Mutations in a minibinder against a PD-(D/E)XK nuclease domain-containing protein

The target is a PD-(D/E)XK nuclease domain-containing protein.

Target sequence: MSSGSRANLSGKTAEHILACILKHHGFVVKPQYIAGRSIYDCELKIDLFVEGIPAFPKGLAVESKWQDVKGSVDEKLPYLVTNIKSIYPFPAVIVIHGGGTRPGAIRWLKSQVDQDKLIAVLSLEEFVSWVTRKLTLAA

Starting binder sequence: HATEEEKELAFPEIVPVTLTALTAILRGIDRGTITEDQITDIMNDVMSKIRAIGRKYNLEDDEVEDLLDLMRRLASSLIKELRRHIAANQ

In silico complex, binder last:
Amino acid sequence: MSSGSRANLSGKTAEHILACILKHHGFVVKPQYIAGRSIYDCELKIDLFVEGIPAFPKGLAVESKWQDVKGSVDEKLPYLVTNIKSIYPFPAVIVIHGGGTRPGAIRWLKSQVDQDKLIAVLSLEEFVSWVTRKLTLAA
Amino acid sequence: HATEEEKELAFPEIVPVTLTALTAILRGIDRGTITEDQITDIMNDVMSKIRAIGRKYNLEDDEVEDLLDLMRRLASSLIKELRRHIAANQ
């Protein structure tokens, strides 16, 4: 991923690809899904909410975090993880892409993975492989 | 705008091509029947098809190159997965 422009897989393009992959498998994909209130009592909006996956009967949240040039996404990651663990009534996956996320932030995010709420932290290419393996081969 | 409409037509063609290849590769890794060279050849074929689809739907050069970069990263990730599989069986 290049700069914060659309020259490298922009956040919007990445979200579109994720949605297309999930729709190809027959799942219902709800972008910008409003899931209630955050821990700060603000509107909780999920990037992609996915229904119809047998392995995830309550649904699956897919949070696509595109990092532009300045690392502003890194500072929001603890808030996202806290909402996922405290508020989401379903599991979530975080997809980090764009190449700008600090290695320390990625290590911290991966340390937050559990078996219940934040079940994976993946690059875009890892997500494509993960979905295929989880939904096509292991199901 | 025209780019968004083109993407809505192109991605439904790109996605099955990619997923067919990925499924074959992941099965080959799990079964121990695929080599690094074979992964590279399969993913190069996927990239050729993406270029053709990009031309068919008049996608911008930047958008096609972004998709090709994604495929290169996917290929690298699959090769790493194969290497981990081989190491685990030694």
């Amino acid at each position: 991923m290049s700069s914060g422009s659309r020259a490298n897989l922009s956040g919007k393009t990445a979200e579109h690809i994720l949605a297309c992959i999930l729709k190809h498998h027959g799942f219902v994909v709800k972008p910008q899904y409003i899931a209630g209130r955050s821990i700060y009592d603000c509107e909780l909006k999920i990037d992609l909410f996915v229904e119809g996956i047998p392995a995830f009967p309550k649904g699956l949240a897919v949070e696509s975090k595109w990092q532009d040039v300045k690392g502003s996404v890194d500072e929001k990651l603890p808030y996202l993880v806290t909402n996922i663990k405290s508020i989401y009534p379903f599991p979530a996956v975080i997809v980090i892409h764009g190449g700008g996320t600090r290695p320390g932030a990625i290590r911290w995010l991966k340390s937050q993975v559990d078996q219940d709420k934040l079940i994976a932290v993946l690059s875009l290419e890892e997500f494509v492989s993960w979905v295929t393996r989880k939904l096509t081969l292991a199901a | 705008h025209a780019t968004e409409e083109e993407k809505e037509l192109a991605f439904p063609e790109i996605v099955p091509v990619t997923l067919t290849a990925l499924t074959a590769i992941l099965r080959g890794i799990d079964r121990g029947t695929i080599t690094e060279d074979q992964i590279t050849d399969i993913m190069n074929d996927v990239m050729s098809k993406i270029r053709a689809i990009g031309r068919k739907y008049n996608l911008e050069d930047d958008e096609v190159e972004d998709l090709l970069d994604l495929m290169r990263r996917l290929a690298s990730s699959l090769i790493k997965e194969l290497r981990r599989h081989i190491a685990a069986n030694q």

All structures and statements about binding come from computation, not experiment.

Versus the starting design, which is the initial reference, the binder mutation D66A is predicted to bind about equally well. D66, in helix 3, only grazes target R6, whereas alanine settles against the target loop at A7, N8 and L9. This closer fit brings no clear gain by itself, and the reference stays.

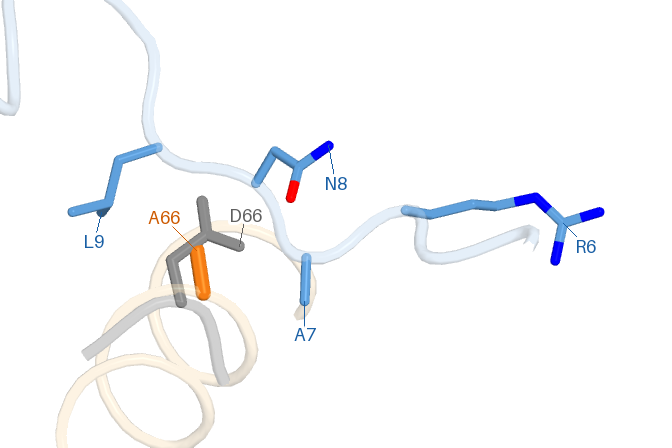
D66A beside target R6, A7, N8 and L9, with the old side chain gray, the new one orange and target residues blue. Throughout, dashed lines are the polar contacts of just the one model drawn; some don't hold up in repeat predictions, and the text doesn't count them.

With R73H/L78V, the binder is predicted to hold the target far less tightly. In the reference, R73 lies against target E125 and forms a salt bridge with it, while L78 only brushes target S129. The variant cannot be placed with confidence and is dropped. Shorter and mostly uncharged, histidine is probably a poor substitute in the salt bridge, although L78V may contribute.

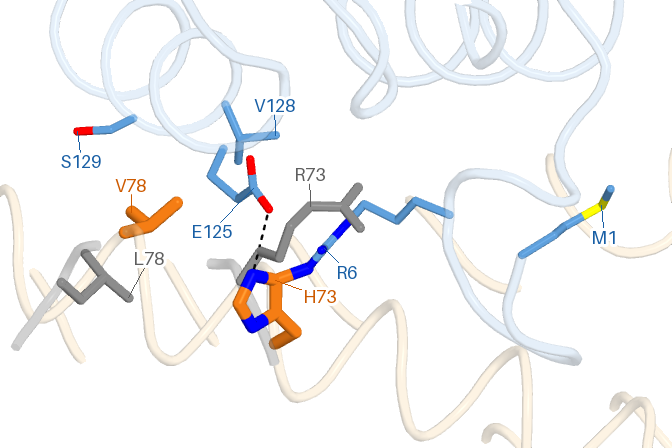
R73H/L78V with target E125, V128 and S129.

Against the reference, P16K/D66A is predicted to make a far better binder. K16, in helix 1, rests on target H24 as the proline did, and A66 again meets target A7, N8 and L9. Binder P12, E65 and L67 gain contacts with target C20, A7 and L9, respectively. Since D66A alone is about neutral, the gain points to P16K, alone or in concert with it. Removing a proline may let helix 1 seat more favorably. This variant becomes the reference.

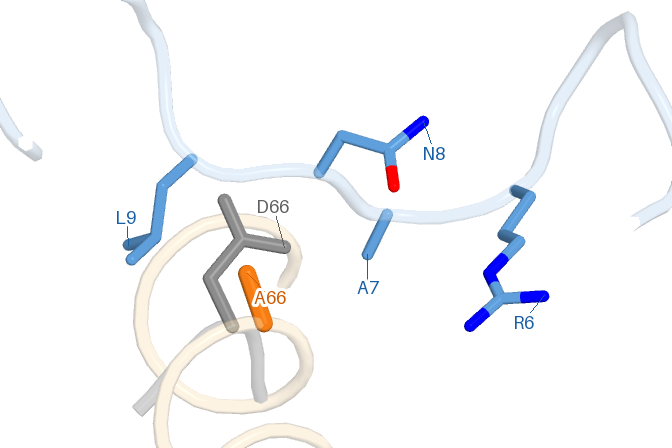
D66A, from the P16K/D66A variant, with target R6, A7, N8 and L9.

In the models, S77L appears to boost binding. The serine in helix 3 has no lasting target contact, whereas leucine reaches target E125 and E126, plausibly covering the nonpolar stems of these glutamates. The salt bridge from binder E4 to target K12 and the contact of binder E65 with target A7 are lost, but S77L is carried forward.

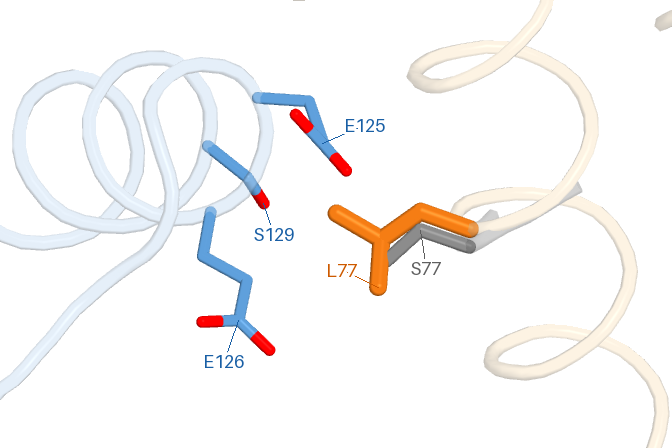
S77L with target E125, E126 and S129.

Versus the updated reference, L77F is predicted to bind far worse. Phenylalanine keeps the contact with target E126 but trades E125 for S129, and binder E81 loses its salt bridge to target R133. The rigid ring seems to fit less well than leucine and may displace this end of helix 3. Leucine is retained.

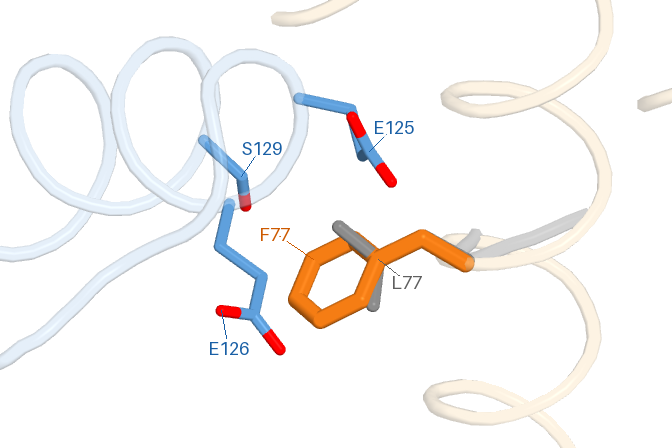
L77F with target E125, E126 and S129.

With A21G/E63L/L70F, the modelled binder appears to hold the target more tightly. Binder position 21 makes no persistent contact before or after. E63L exchanges a hydrogen bond to target T13 for glancing contact with L9 and T13. F70 keeps the leucine's contacts with target L124 and E125 and extends to V128. Fuller coverage of this largely nonpolar patch could explain the gain, but no mutation is tested alone. All three enter the reference.

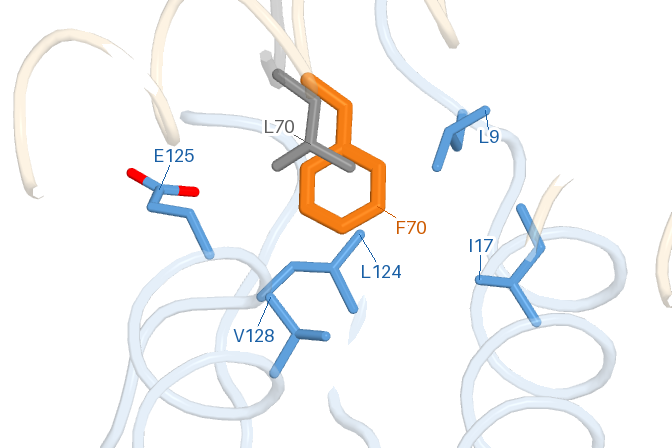
L70F with target L9, I17, L124, E125 and V128.

Against the reference, L19K/R73A/L77M is predicted to leave a far poorer binder. The binder adopts a different pose. L19 had rested on target H24 and H25, but lysine merely skims C20. A73 cannot form the salt bridge to target E125 and only grazes H97, while M77 moves from target E125 and E126 to L124, E125 and V128. Losing both a nonpolar anchor and a charge pair probably undermines the original pose, and the variant is discarded.

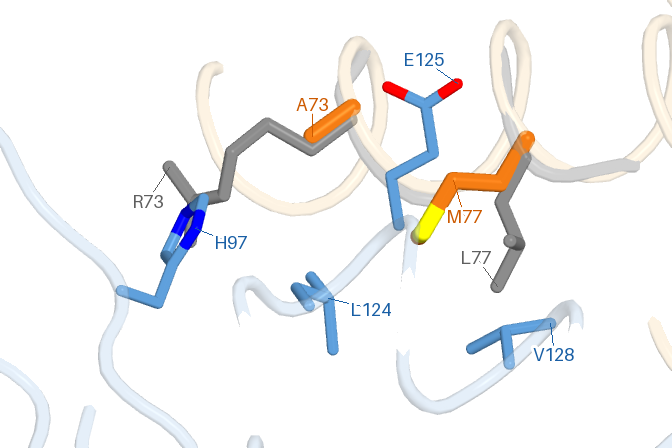
R73A and L77M with target H97, L124, E125 and V128, the old binder overlaid on the new pose.

By prediction, I29N/A66L/D69L appears to compromise binding severely. Binder position 29 gives up a faint contact with target R133. L66 touches the same target residues as alanine, A7, N8 and L9, and L69 presses on A7 where aspartate only brushed R6 and A7. Binder L67 loses target L9, and R73 loses its salt bridge to target E125. Added bulk against the loop may push helix 3 out of place, though the effects cannot be separated. The reference stands.

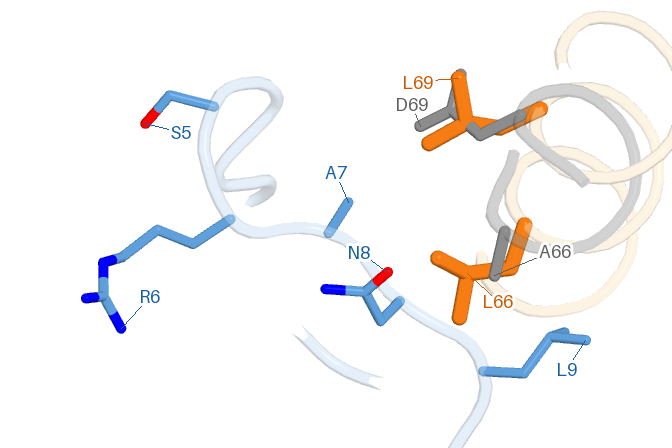
A66L and D69L with target R6, A7, N8 and L9.

Versus the reference, E8N is predicted to bind far worse. Binder E8 has only marginal contact with target H16, and asparagine has no steady partner, yet the pose shifts and binder R73 loses its salt bridge to target E125. The local contacts do not explain so large an effect. E8 is kept.

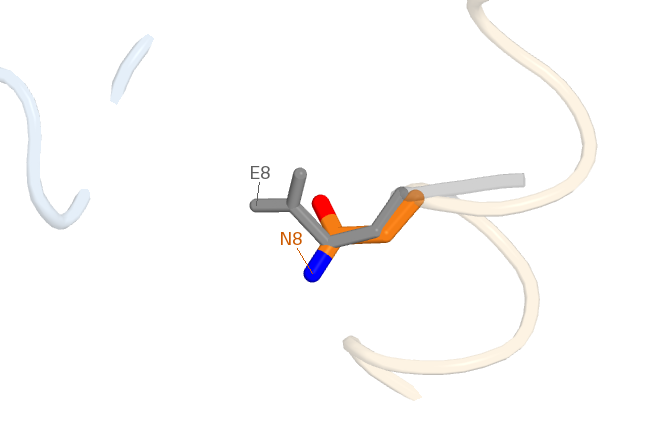
E8N, with the old binder overlaid on the new pose and no target residue near enough to show.

With L19W/L26N/F70V, the binder is expected to hold the target far less tightly. No reliable pose emerges, and the variant is dropped. In the reference, L19 contacts target H24 and H25, L26 contacts target T132, R133 and L137, and F70 covers target L124, E125 and V128. Making the first bulkier, the second polar and the third smaller plausibly spoils the nonpolar fit, in unknown proportions.

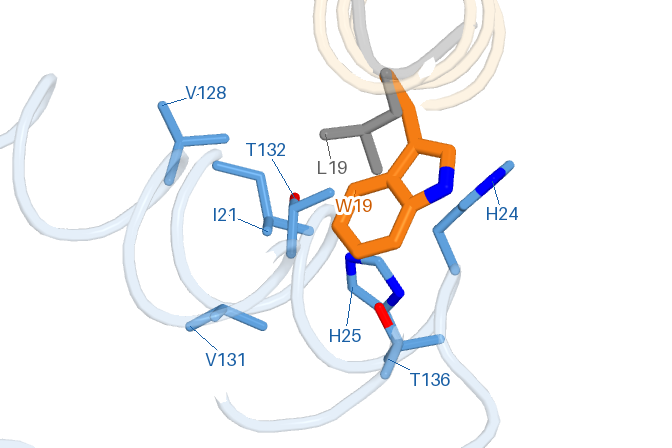
L19W near target I21, H24, H25 and T132, the variant overlaid on the reference pose.

Against the reference, F11V/L26F is predicted to give a far poorer binder. The pose changes: binder position 11 moves from target T13 and H16 to L9 and K12, and position 26 leaves target T132, R133 and L137 for C20, I21 and H24. Both side chains remain hydrophobic, which suggests that size and shape matter at one or both sites. Neither mutation is kept.

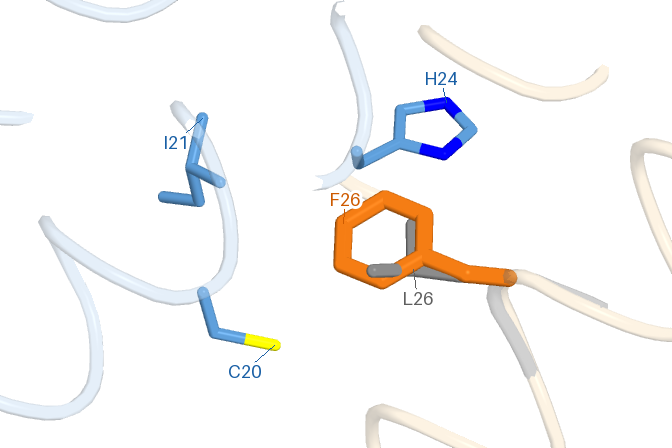
L26F with target C20, I21 and H24, the old binder overlaid on the new pose.

In the models, V15I/F70L appears to be roughly neutral. I15 occupies the same site as valine, on target C20, I21 and H24. L70 keeps target L124 and E125 but loses V128, while binder F11 gains target I17. Either the changes offset each other or both matter little, so the earlier gain cannot safely be assigned to F70. The reference is unchanged.

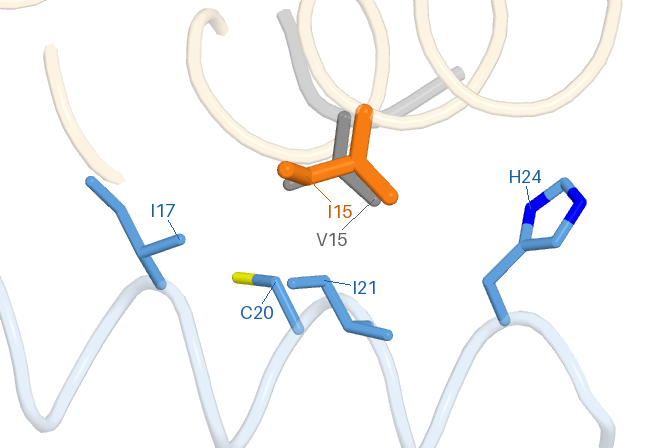
V15I with target I17, C20, I21 and H24.

Versus the reference, K7P/L19R is predicted to bind far worse. In a different pose, binder position 7, previously without a stable contact, meets target L9. R19 leaves the leucine's site on target H24 and H25 to hydrogen-bond with H16 and lie against C20. As with lysine, a charge at position 19 may be unwelcome, but the proline could also distort helix 1. The variant is set aside.

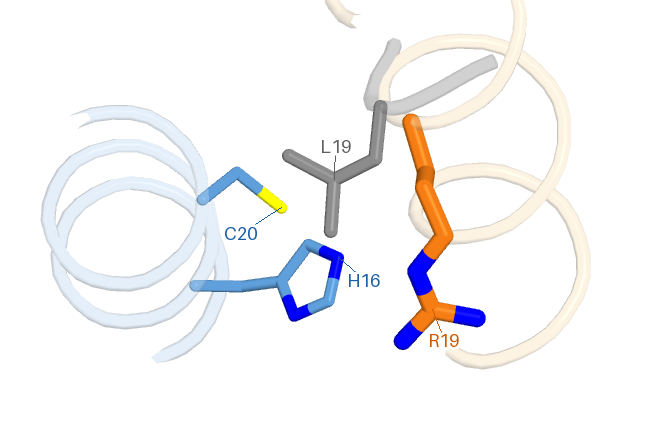
L19R with target H16 and C20, the old binder overlaid on the new pose.

With R31N, the binder is predicted to hold the target about as tightly. Neither side chain at this helix 1 position engages the target consistently, which fits the lack of effect. The reference keeps R31.

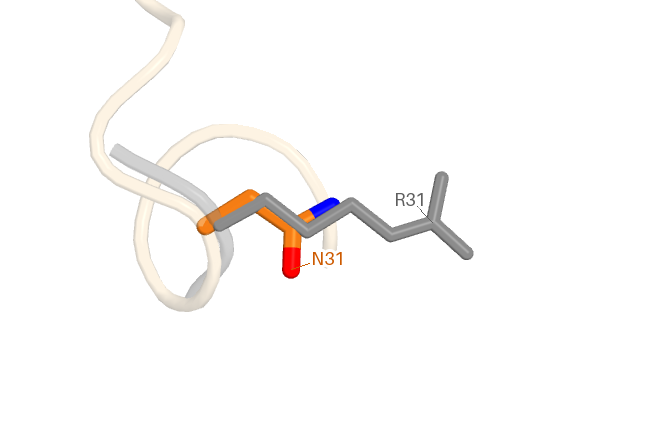
R31N, with no target residue near enough to show.

Against the reference, F11H/L19F/L26V is predicted to leave a far poorer binder. Its placement is too uncertain to assign contacts. The mutations put a more polar ring where F11 meets target T13 and H16, a larger side chain where L19 meets target H24 and H25, and a shorter one where L26 meets target T132, R133 and L137. Any of these could loosen helix 1, and none is retained.

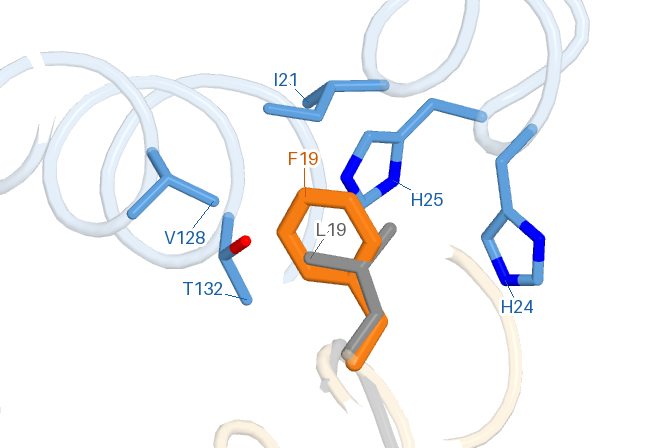
L19F near target I21, H24, H25 and T132, the variant overlaid on the reference pose.

By prediction, E8H/L26M/L74Y appears to weaken binding greatly. Again there is no dependable pose. The variant replaces E8, near target H16, and two leucines: L26, on target T132, R133 and L137, and L74, on target E125 and V128. Tyrosine may crowd the latter site, but position 8 is already sensitive on its own, so the cause is unresolved. The reference stays.

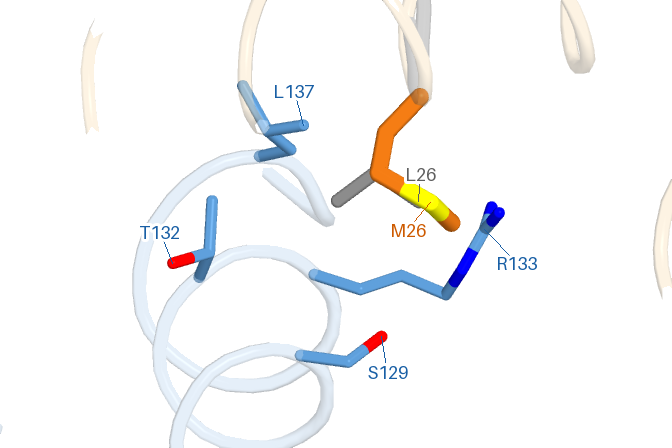
L26M near target S129, T132, R133 and L137, the variant overlaid on the reference pose.

The best design overall is P16K/A21G/E63L/D66A/L70F/S77L, which has a confidently modelled interface and is predicted to bind far better than the starting design.

Final binder sequence: HATEEEKELAFPEIVKVTLTGLTAILRGIDRGTITEDQITDIMNDVMSKIRAIGRKYNLEDDLVEALLDFMRRLASLLIKELRRHIAANQ

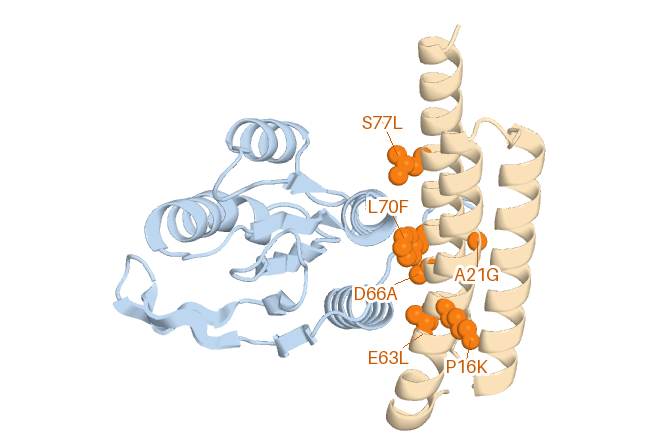
The final complex, with the target pale blue, the binder pale orange and side chains that differ from the start as orange spheres.

The predictions favor a largely nonpolar face on binder helices 1 and 3. In helix 1, F11 covers target T13 and H16, P12 meets C20, valine or perhaps isoleucine at 15 covers C20, I21 and H24, and L19 rests on H24 and H25. Binder L22 and L26 extend this face over target V128, T132, R133 and L137, and lysine is preferred to proline at binder position 16. In helix 3, a small A66 and L67 meet the target loop around L9, phenylalanine or leucine at 70 and L74 cover the patch from target L124 to V128, and leucine at 77, on target E125 and E126, outperforms serine and phenylalanine. Complementary charges pair binder R73 with target E125, and binder D30 and E81 with target R133.

The predictions argue against L77F and E8N most directly. They also disfavor replacing binder F11, L19, L26 or R73, or adding bulk at positions 66, 69 and 74, although that evidence comes only from combined mutations.